The starting design is a nanobody that sits against a mostly helical face of a bacterial DUF7662 domain-containing protein. Every structure and outcome here is a computed prediction, with no laboratory measurement behind it.

Target: MGKYGLLADYLRHAASPVSMTFDEIDHLVGGLPASARRHRAWWANEADGRHVQARAWVQAGWRVGDVSLTQERVRFARASATDA

Starting design: QVQLVESGGGLVQAGGSLRLSCAASGFTISDYINRWYRQAPGKEREWVAAIMPRSSSTYYADSVKGRFTISRDNAKNTVYLQMNSLKPEDTAVYYCNVLRLGPGGRIDDYWGQGTQVTVSA

In silico complex, binder last:
Amino acid sequence: MGKYGLLADYLRHAASPVSMTFDEIDHLVGGLPASARRHRAWWANEADGRHVQARAWVQAGWRVGDVSLTQERVRFARASATDA
Amino acid sequence: QVQLVESGGGLVQAGGSLRLSCAASGFTISDYINRWYRQAPGKEREWVAAIMPRSSSTYYADSVKGRFTISRDNAKNTVYLQMNSLKPEDTAVYYCNVLRLGPGGRIDDYWGQGTQVTVSA
Repeated sequence: MGKYGLLADYLRHAASPVSMTFDEIDHLVGGLPASARRHRAWWANEADGRHVQARAWVQAGWRVGDVSLTQERVRFARASATDA
Repeated sequence: QVQLVESGGGLVQAGGSLRLSCAASGFTISDYINRWYRQAPGKEREWVAAIMPRSSSTYYADSVKGRFTISRDNAKNTVYLQMNSLKPEDTAVYYCNVLRLGPGGRIDDYWGQGTQVTVSA
């Protein structure tokens, strides 16, 4: 899981939903890559093994619901049985 | 006033052990995510281990799993890193860090000044 395991564990202890800024995530994981700040696709909920960041939050039962590159923030929510 | 003071670094032969301490003052360490980082000469600082607030949940970088153990003593307001089976590639300055994400986007991210660990072949 690497450094993104810290994000996953933070979410496991959080109430849904969680809105976080890119700076908060950067501090939490010890370095958010430039691609995360430039590309909406970095935040996609693809847990296919190439996207270790997405694997971390998806395996913890969370999904990205919204991302704003302009406001530099992302919203996570727990996946429910109805929302997947 | 917030302060983190690392200690326990030194020179050790490969295969040896060291225990690092990080004593905190000015805040309650168990309210924060407590982390260890390290930085070798000419390299970027890397995360090593973390222990979550008010929790026994611990996390480790792959390079140290099975060899390093992070722990916290709340009565002493101190975090430890037990380092076993040390290798020359573990040579670095080790930094204690605490993080709390507060309301309104507040980020409390504090660092110690570091302690040198040198592992000789």

Numbering runs sequentially along each chain, with no antibody scheme. The binder's CDR2 faces one helical stretch, where Met52 packs against target Asp9 and Tyr10, and Tyr59 hydrogen-bonds to target Asp9 and Arg12. Framework Trp47 rests on target Gly2, Lys3 and Leu6. From CDR1, Arg35 hydrogen-bonds to the backbone of target His27 and Leu28. In CDR3, Leu99, Leu101, Ile107 and Asp109 together cover target Tyr10, Asp23, Glu24, His27 and Leu28.

Each mutant is built on, and compared with, the best design so far: the working design.

## Mutant 1: position 55

The way I see it, p.Ser55Glu is a predicted non-event for binding. Serine only grazes target His13, and the longer, charged glutamate does no more. The working design keeps Ser55.

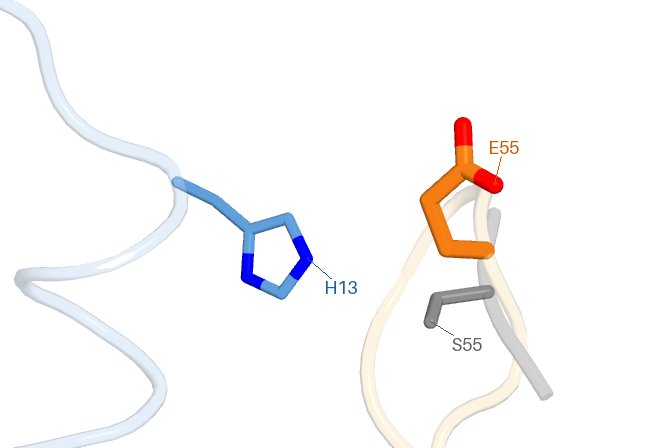
Close-up of p.Ser55Glu near target His13, with the old side chain gray, the new one orange and target residues blue. Each close-up shows one of several predicted models, with close polar atoms joined by dashes; the discussion ignores those that don't recur across predictions.

## Mutant 2: positions 52, 55 and 107

Compared with the working design, p.Met52Trp+p.Ser55Gly+p.Ile107Thr is predicted to reduce affinity sharply. No reliable pose emerges. Tryptophan may be too bulky for methionine's place against target Asp9 and Tyr10, while threonine offers target His27 less hydrophobic surface than isoleucine. These effects cannot be separated.

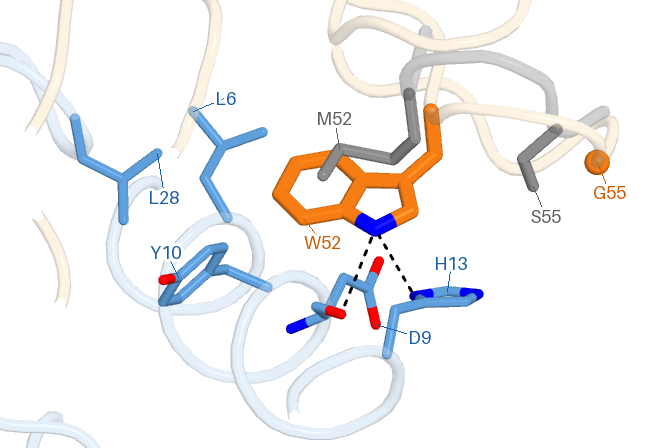
Close-up of p.Met52Trp+p.Ser55Gly with target Leu6, Asp9, Tyr10 and His13.

## Mutant 3: positions 35 and 52

Binding is modelled for p.Arg35Leu+p.Met52Leu, which hurts it badly and leaves the binder's placement uncertain. Leucine's side chain cannot donate the hydrogen bonds that Arg35 gives to the backbone of target His27 and Leu28. That is a plausible cause, though branching at 52 may also matter.

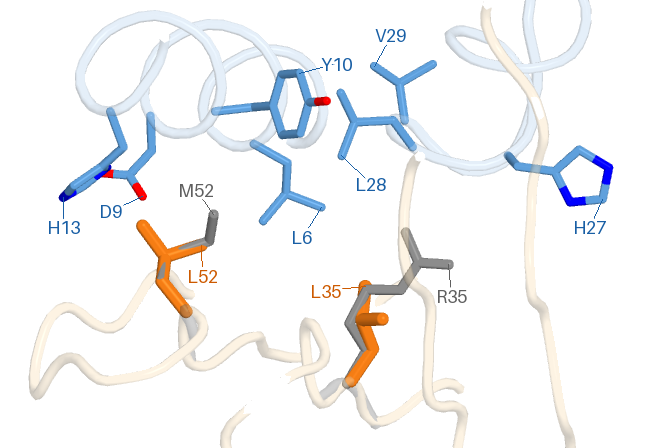
p.Arg35Leu+p.Met52Leu laid onto the earlier pose, with target Asp9, Tyr10, His27 and Leu28.

## Mutant 4: positions 52 and 99

After p.Met52Trp+p.Leu99Arg, the binder is expected to hold on far more loosely, with no dependable pose. Leu99 lies against target His27 and Leu28, where a charge would probably be costly to bury. The large ring at 52 is again a suspect too.

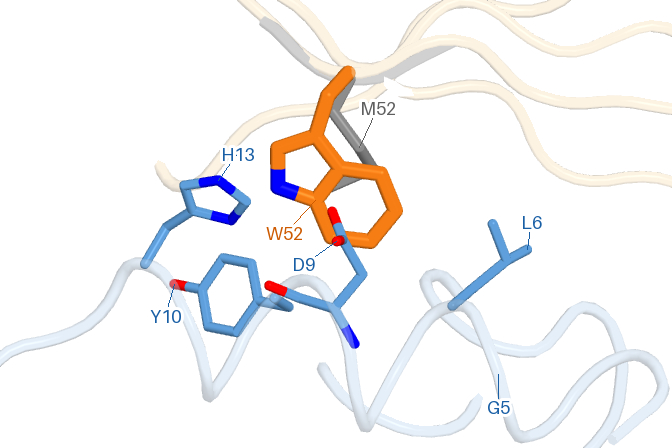
p.Met52Trp laid onto the earlier pose, with target Leu6, Asp9 and Tyr10.

## Mutant 5: positions 59 and 99

The p.Tyr59Trp+p.Leu99Gln mutant should, by prediction, bind far less avidly. No convincing complex forms. Tryptophan lacks the hydroxyl that tyrosine offers target Asp9 and Arg12, and glutamine brings a polar amide to target Leu28. Either could be responsible.

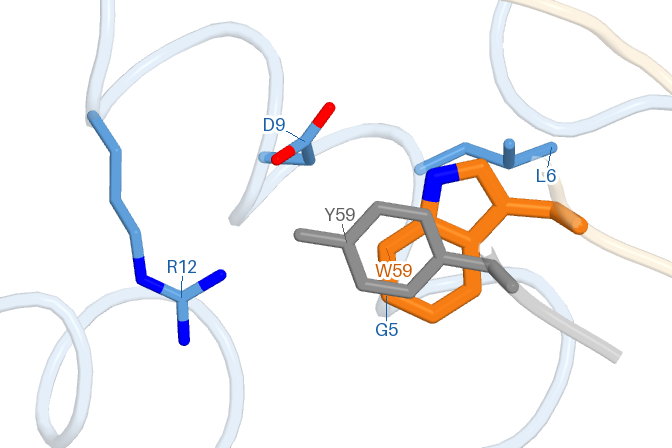
Close-up of p.Tyr59Trp with target Leu6, Asp9 and Arg12.

## Mutant 6: positions 59 and 101

As I read it, p.Tyr59Phe+p.Leu101Gly is a large predicted loss for binding, and the pose becomes unreliable. Phenylalanine keeps the ring but drops its hydrogen-bonding group. Glycine removes the whole side chain that packs on target Tyr10 and Glu24, so this is no clean test of the hydroxyl.

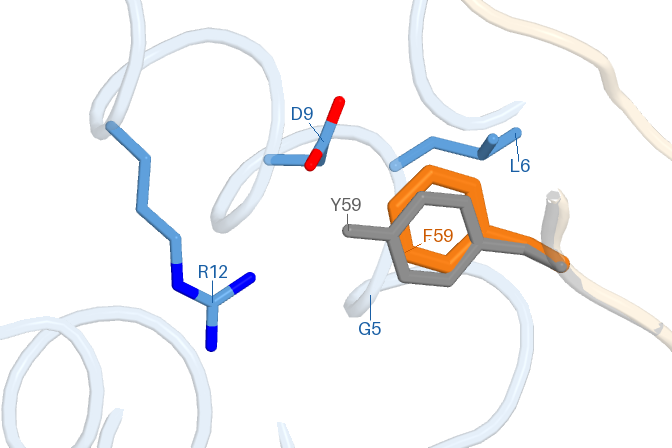
p.Tyr59Phe laid onto the earlier pose, with target Leu6, Asp9 and Arg12.

## Mutant 7: positions 59, 101 and 107

Against the working design, p.Tyr59Arg+p.Leu101Gly+p.Ile107Arg is predicted to lower affinity greatly. Arginines might seem suited to target Asp9, Asp23 and Glu24, yet no trustworthy pose results. Charge complementarity apparently cannot make up for replacing these packing side chains.

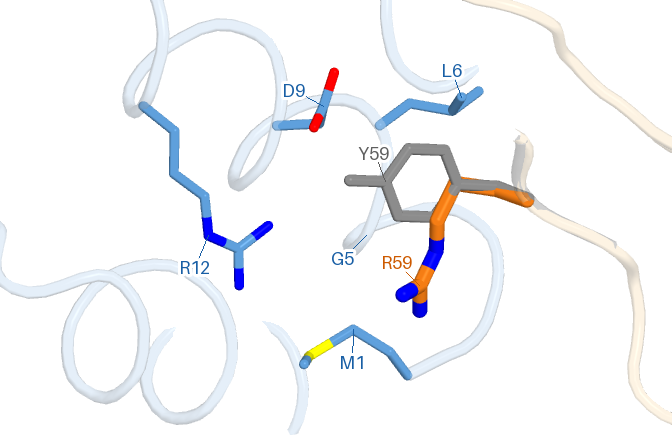
p.Tyr59Arg laid onto the earlier pose, with target Leu6, Asp9 and Arg12.

## Mutant 8: positions 35, 50 and 101

For p.Arg35Ser+p.Ala50Leu+p.Leu101Val, the calculation finds binding severely hurt and the placement unresolved. Serine is probably too short to reach the target backbone, and valine has less reach toward target Tyr10. Leucine at 50 may crowd target Leu6, which alanine just brushes.

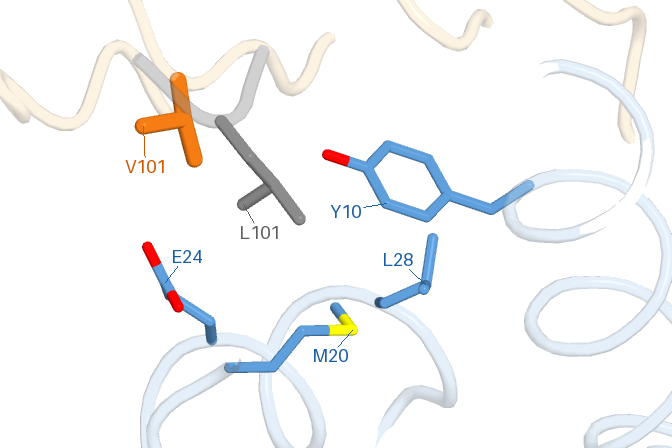
p.Leu101Val laid onto the earlier pose, with target Tyr10, Glu24 and Leu28.

## Mutant 9: positions 59 and 99

With p.Tyr59Arg+p.Leu99His, the modelled hold on the target is much looser, and no pose is credible. Arginine at 59 could pair with target Asp9 but would approach the like-charged Arg12. Histidine may be too polar to replace leucine against target Leu28. The working design is still the starting one.

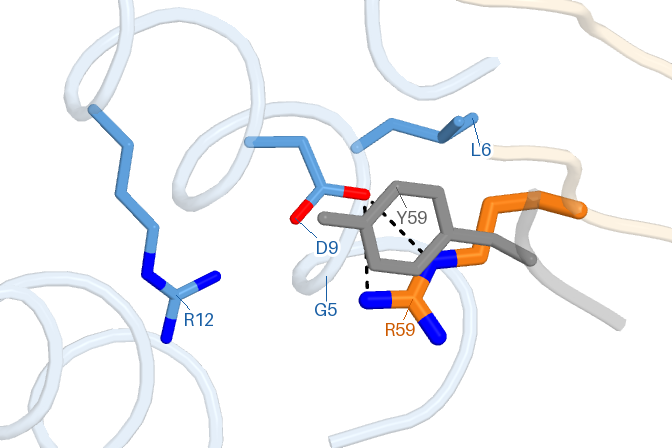
Close-up of p.Tyr59Arg with target Asp9 and Arg12.

## Mutant 10: position 54

The p.Arg54Leu mutant is expected to bind about as avidly as the working design. Neither side chain makes lasting contact with the target, which probably explains why losing the charge matters so little. The change is not kept.

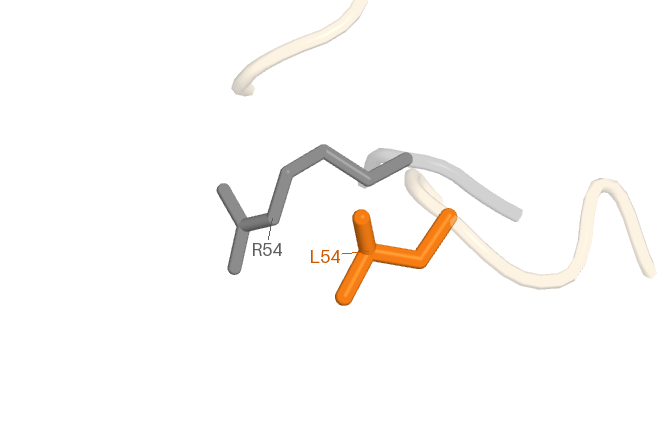
Close-up of p.Arg54Leu, with no target residue near enough to draw.

## Mutant 11: positions 54 and 105

To my eye, p.Arg54His+p.Gly105His is a predicted gain for binding. His54 packs on target His13, where arginine had no steady partner. Gly105 merely skimmed target Glu24; histidine packs on it, hydrogen-bonds to it and reaches strand residues Ser19 and Thr21. A polar ring suits this polar edge, though credit belongs to the pair. Both changes enter the working design.

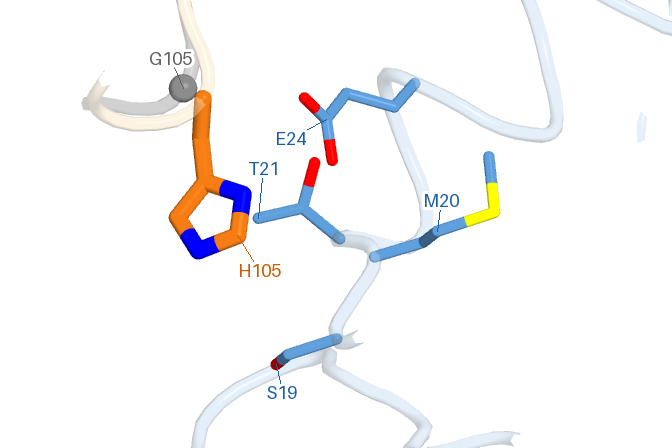
Close-up of p.Gly105His with target Ser19, Thr21 and Glu24.

## Mutant 12: positions 55, 56 and 57

Relative to the working design, p.Ser55Glu+p.Ser56Asn+p.Ser57Asn is predicted to enhance affinity. The serines made glancing contact at most. Now Glu55 hydrogen-bonds to target His13 and Asn57 to target Asp9, while Asn56 finds no regular partner. Glu55 alone made no difference earlier, so any contribution probably depends on its new neighbors. All three are carried forward.

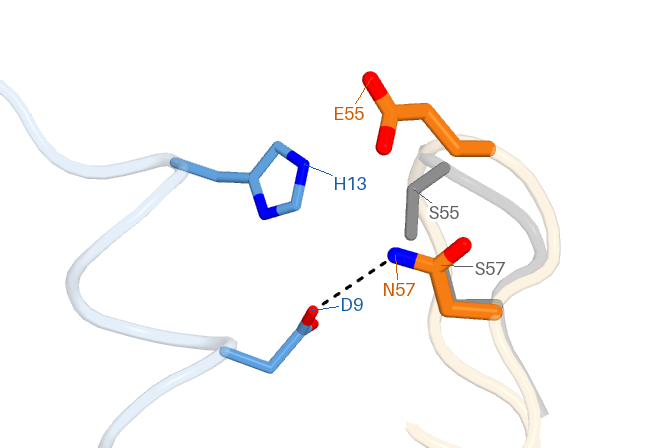
Close-up of p.Ser55Glu+p.Ser57Asn with target Asp9 and His13.

## Mutant 13: position 107

Binding is computed for p.Ile107His, which hurts it greatly and leaves no reliable pose. Here the effect belongs to a single change. Isoleucine packs along target Asp23, Glu24 and His27, and a flat, polar ring presumably fits that surface poorly. Polar target residues can still favor a hydrophobic partner.

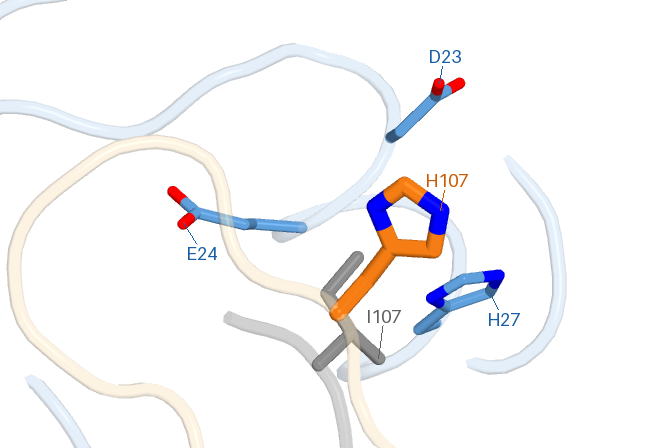
Close-up of p.Ile107His with target Asp23, Glu24 and His27.

## Mutant 14: positions 59 and 109

After p.Tyr59Lys+p.Asp109Gln, the binder is predicted to hold on more loosely. Lys59 forms a salt bridge with target Asp9, but gives up tyrosine's packing on Leu6 and sits near the positive Arg12. Gln109 hardly reaches target His27, to which aspartate hydrogen-bonded. New contacts from binder Trp47 to target Leu6 and binder Asn57 to target His13 evidently do not compensate.

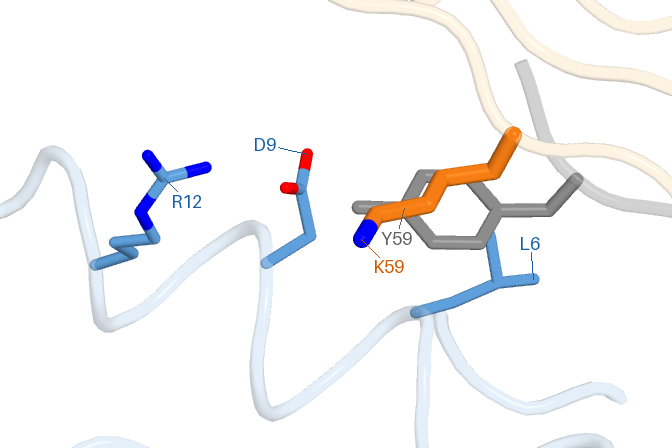
Close-up of p.Tyr59Lys with target Leu6, Asp9 and Arg12.

## Mutant 15: positions 55, 59 and 101

The p.Glu55Asp+p.Tyr59Phe+p.Leu101Ile mutant is expected to bind less avidly. Asp55 trades the hydrogen bond to target His13 for a salt bridge with Arg12, close to the like-charged Asp9. Phe59 still packs but cannot hydrogen-bond to target Asp9. Ile101 keeps leucine's partners, while binder His105 loses a hydrogen bond it had been making to target Arg73. The lost polar contacts may explain the decline.

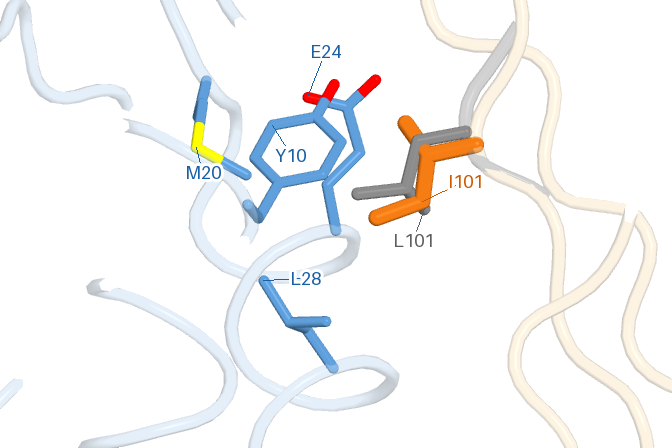
Close-up of p.Leu101Ile with target Tyr10, Glu24 and Leu28.

## Mutant 16: positions 57, 99 and 101

In my reading, p.Asn57Arg+p.Leu99Ile+p.Leu101Ile is a heavy predicted loss for binding. Arg57 gains a salt bridge with target Asp9 and contacts His13, but binder His54 leaves target His13 and binder Tyr59 leaves target Leu6. Ile99 loses target Leu28, while Ile101 keeps its contacts. The salt bridge seems a poor exchange for that packing.

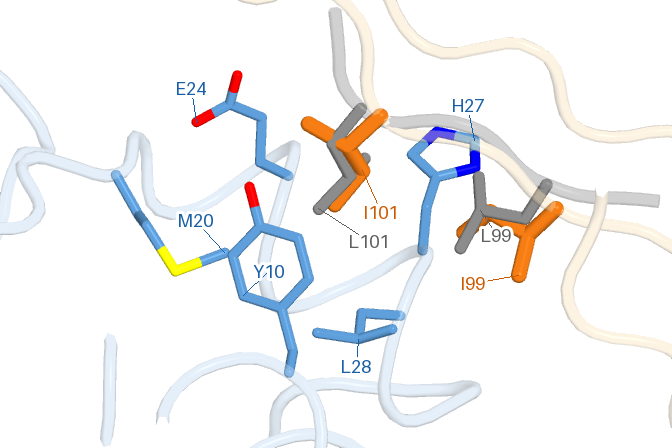
Close-up of p.Leu99Ile+p.Leu101Ile with target Tyr10, Glu24, His27 and Leu28.

## Mutant 17: positions 101 and 105

Compared with the working design, p.Leu101Met+p.His105Gln is predicted to cut affinity steeply. Met101 keeps target Tyr10 and Leu28 but loses Glu24. Gln105 only brushes target Glu24, giving up histidine's hydrogen bonds and strand packing, and binder Ile107 slips off target Asp23. The grip of CDR3 around target Glu24 appears important.

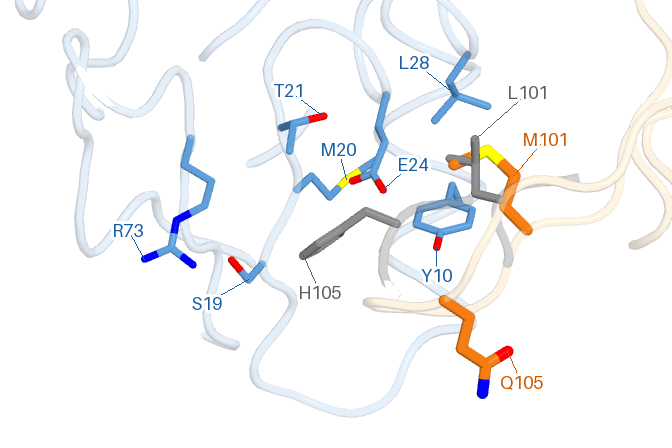
Close-up of p.Leu101Met+p.His105Gln with target Tyr10, Ser19, Thr21, Glu24 and Arg73.

## Mutant 18: position 35

Binding is modelled for p.Arg35Lys, which helps it. Lysine preserves the hydrogen bonds to the backbone of target His27 and Leu28. The gains lie in the binder's framework: Tyr37 now packs on target Gly30, and Trp47 on target Lys3 and Leu6. Perhaps the slimmer side chain lets the surfaces settle closer. Lys35 joins the working design.

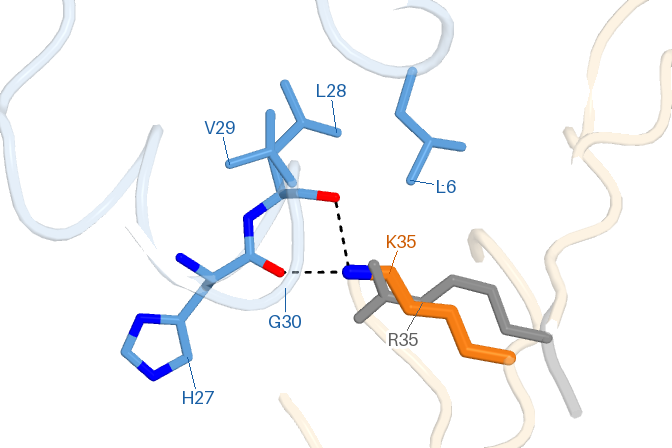
Close-up of p.Arg35Lys with target His27, Leu28 and Gly30.

## Mutant 19: positions 52, 101 and 106

With p.Met52Gly+p.Leu101Asn+p.Arg106Tyr, the predicted hold is far looser and the pose is in doubt. Glycine removes the side chain lying on target Asp9, and asparagine brings a polar group to target Tyr10 and Leu28. Arg106 had only a fleeting contact with target Glu24, so the other two changes are likelier causes.

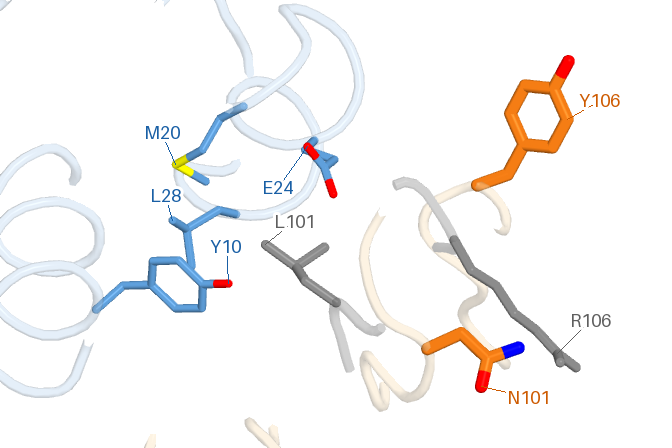
p.Leu101Asn+p.Arg106Tyr laid onto the earlier pose, with target Tyr10, Glu24 and Leu28.

## What the target asks of a binder

The best design overall is mutant 18, carrying p.Arg35Lys+p.Arg54His+p.Ser55Glu+p.Ser56Asn+p.Ser57Asn+p.Gly105His. It is predicted to bind far better than the start, with a confidently modelled interface.

Final design: QVQLVESGGGLVQAGGSLRLSCAASGFTISDYINKWYRQAPGKEREWVAAIMPHENNTYYADSVKGRFTISRDNAKNTVYLQMNSLKPEDTAVYYCNVLRLGPGHRIDDYWGQGTQVTVSA

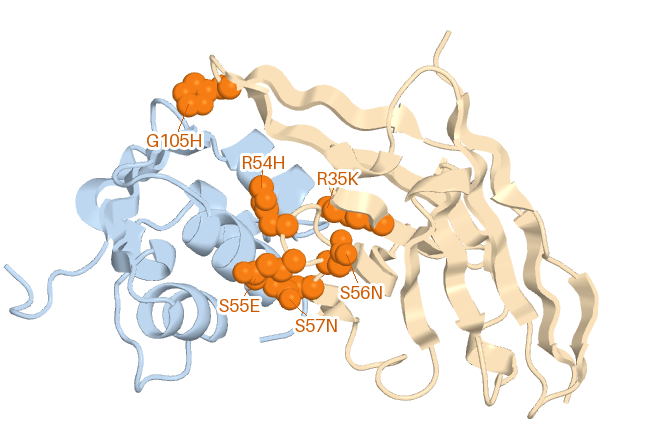
The whole final complex, with the target pale blue, the binder pale orange and side chains that differ from the start as orange spheres.

The predictions favor keeping the binder's hydrophobic center: Leu99 on target His27 and Leu28, Leu101 on target Tyr10, Glu24 and Leu28, and Ile107 along target Asp23, Glu24 and His27, with Asp109 beside it. Near target Asp9 they favor Met52, and Tyr59 with both its ring and its hydroxyl. Every mutant altering these positions fares worse, though only 107 is tested alone.

At binder position 35, the predictions favor a long hydrogen-bond donor for the target backbone, lysine over arginine, with framework Tyr37 and Trp47 packing nearby. At the rim they favor polar side chains that reach a partner: His105 at target Glu24 and the adjoining strands, His54 at target His13, and Asn57 at target Asp9, each introduced as part of a group.

They argue against shrinking the central side chains or making them polar, and against trading close packing for a salt bridge, especially where target Asp9 and Arg12 put opposite charges side by side.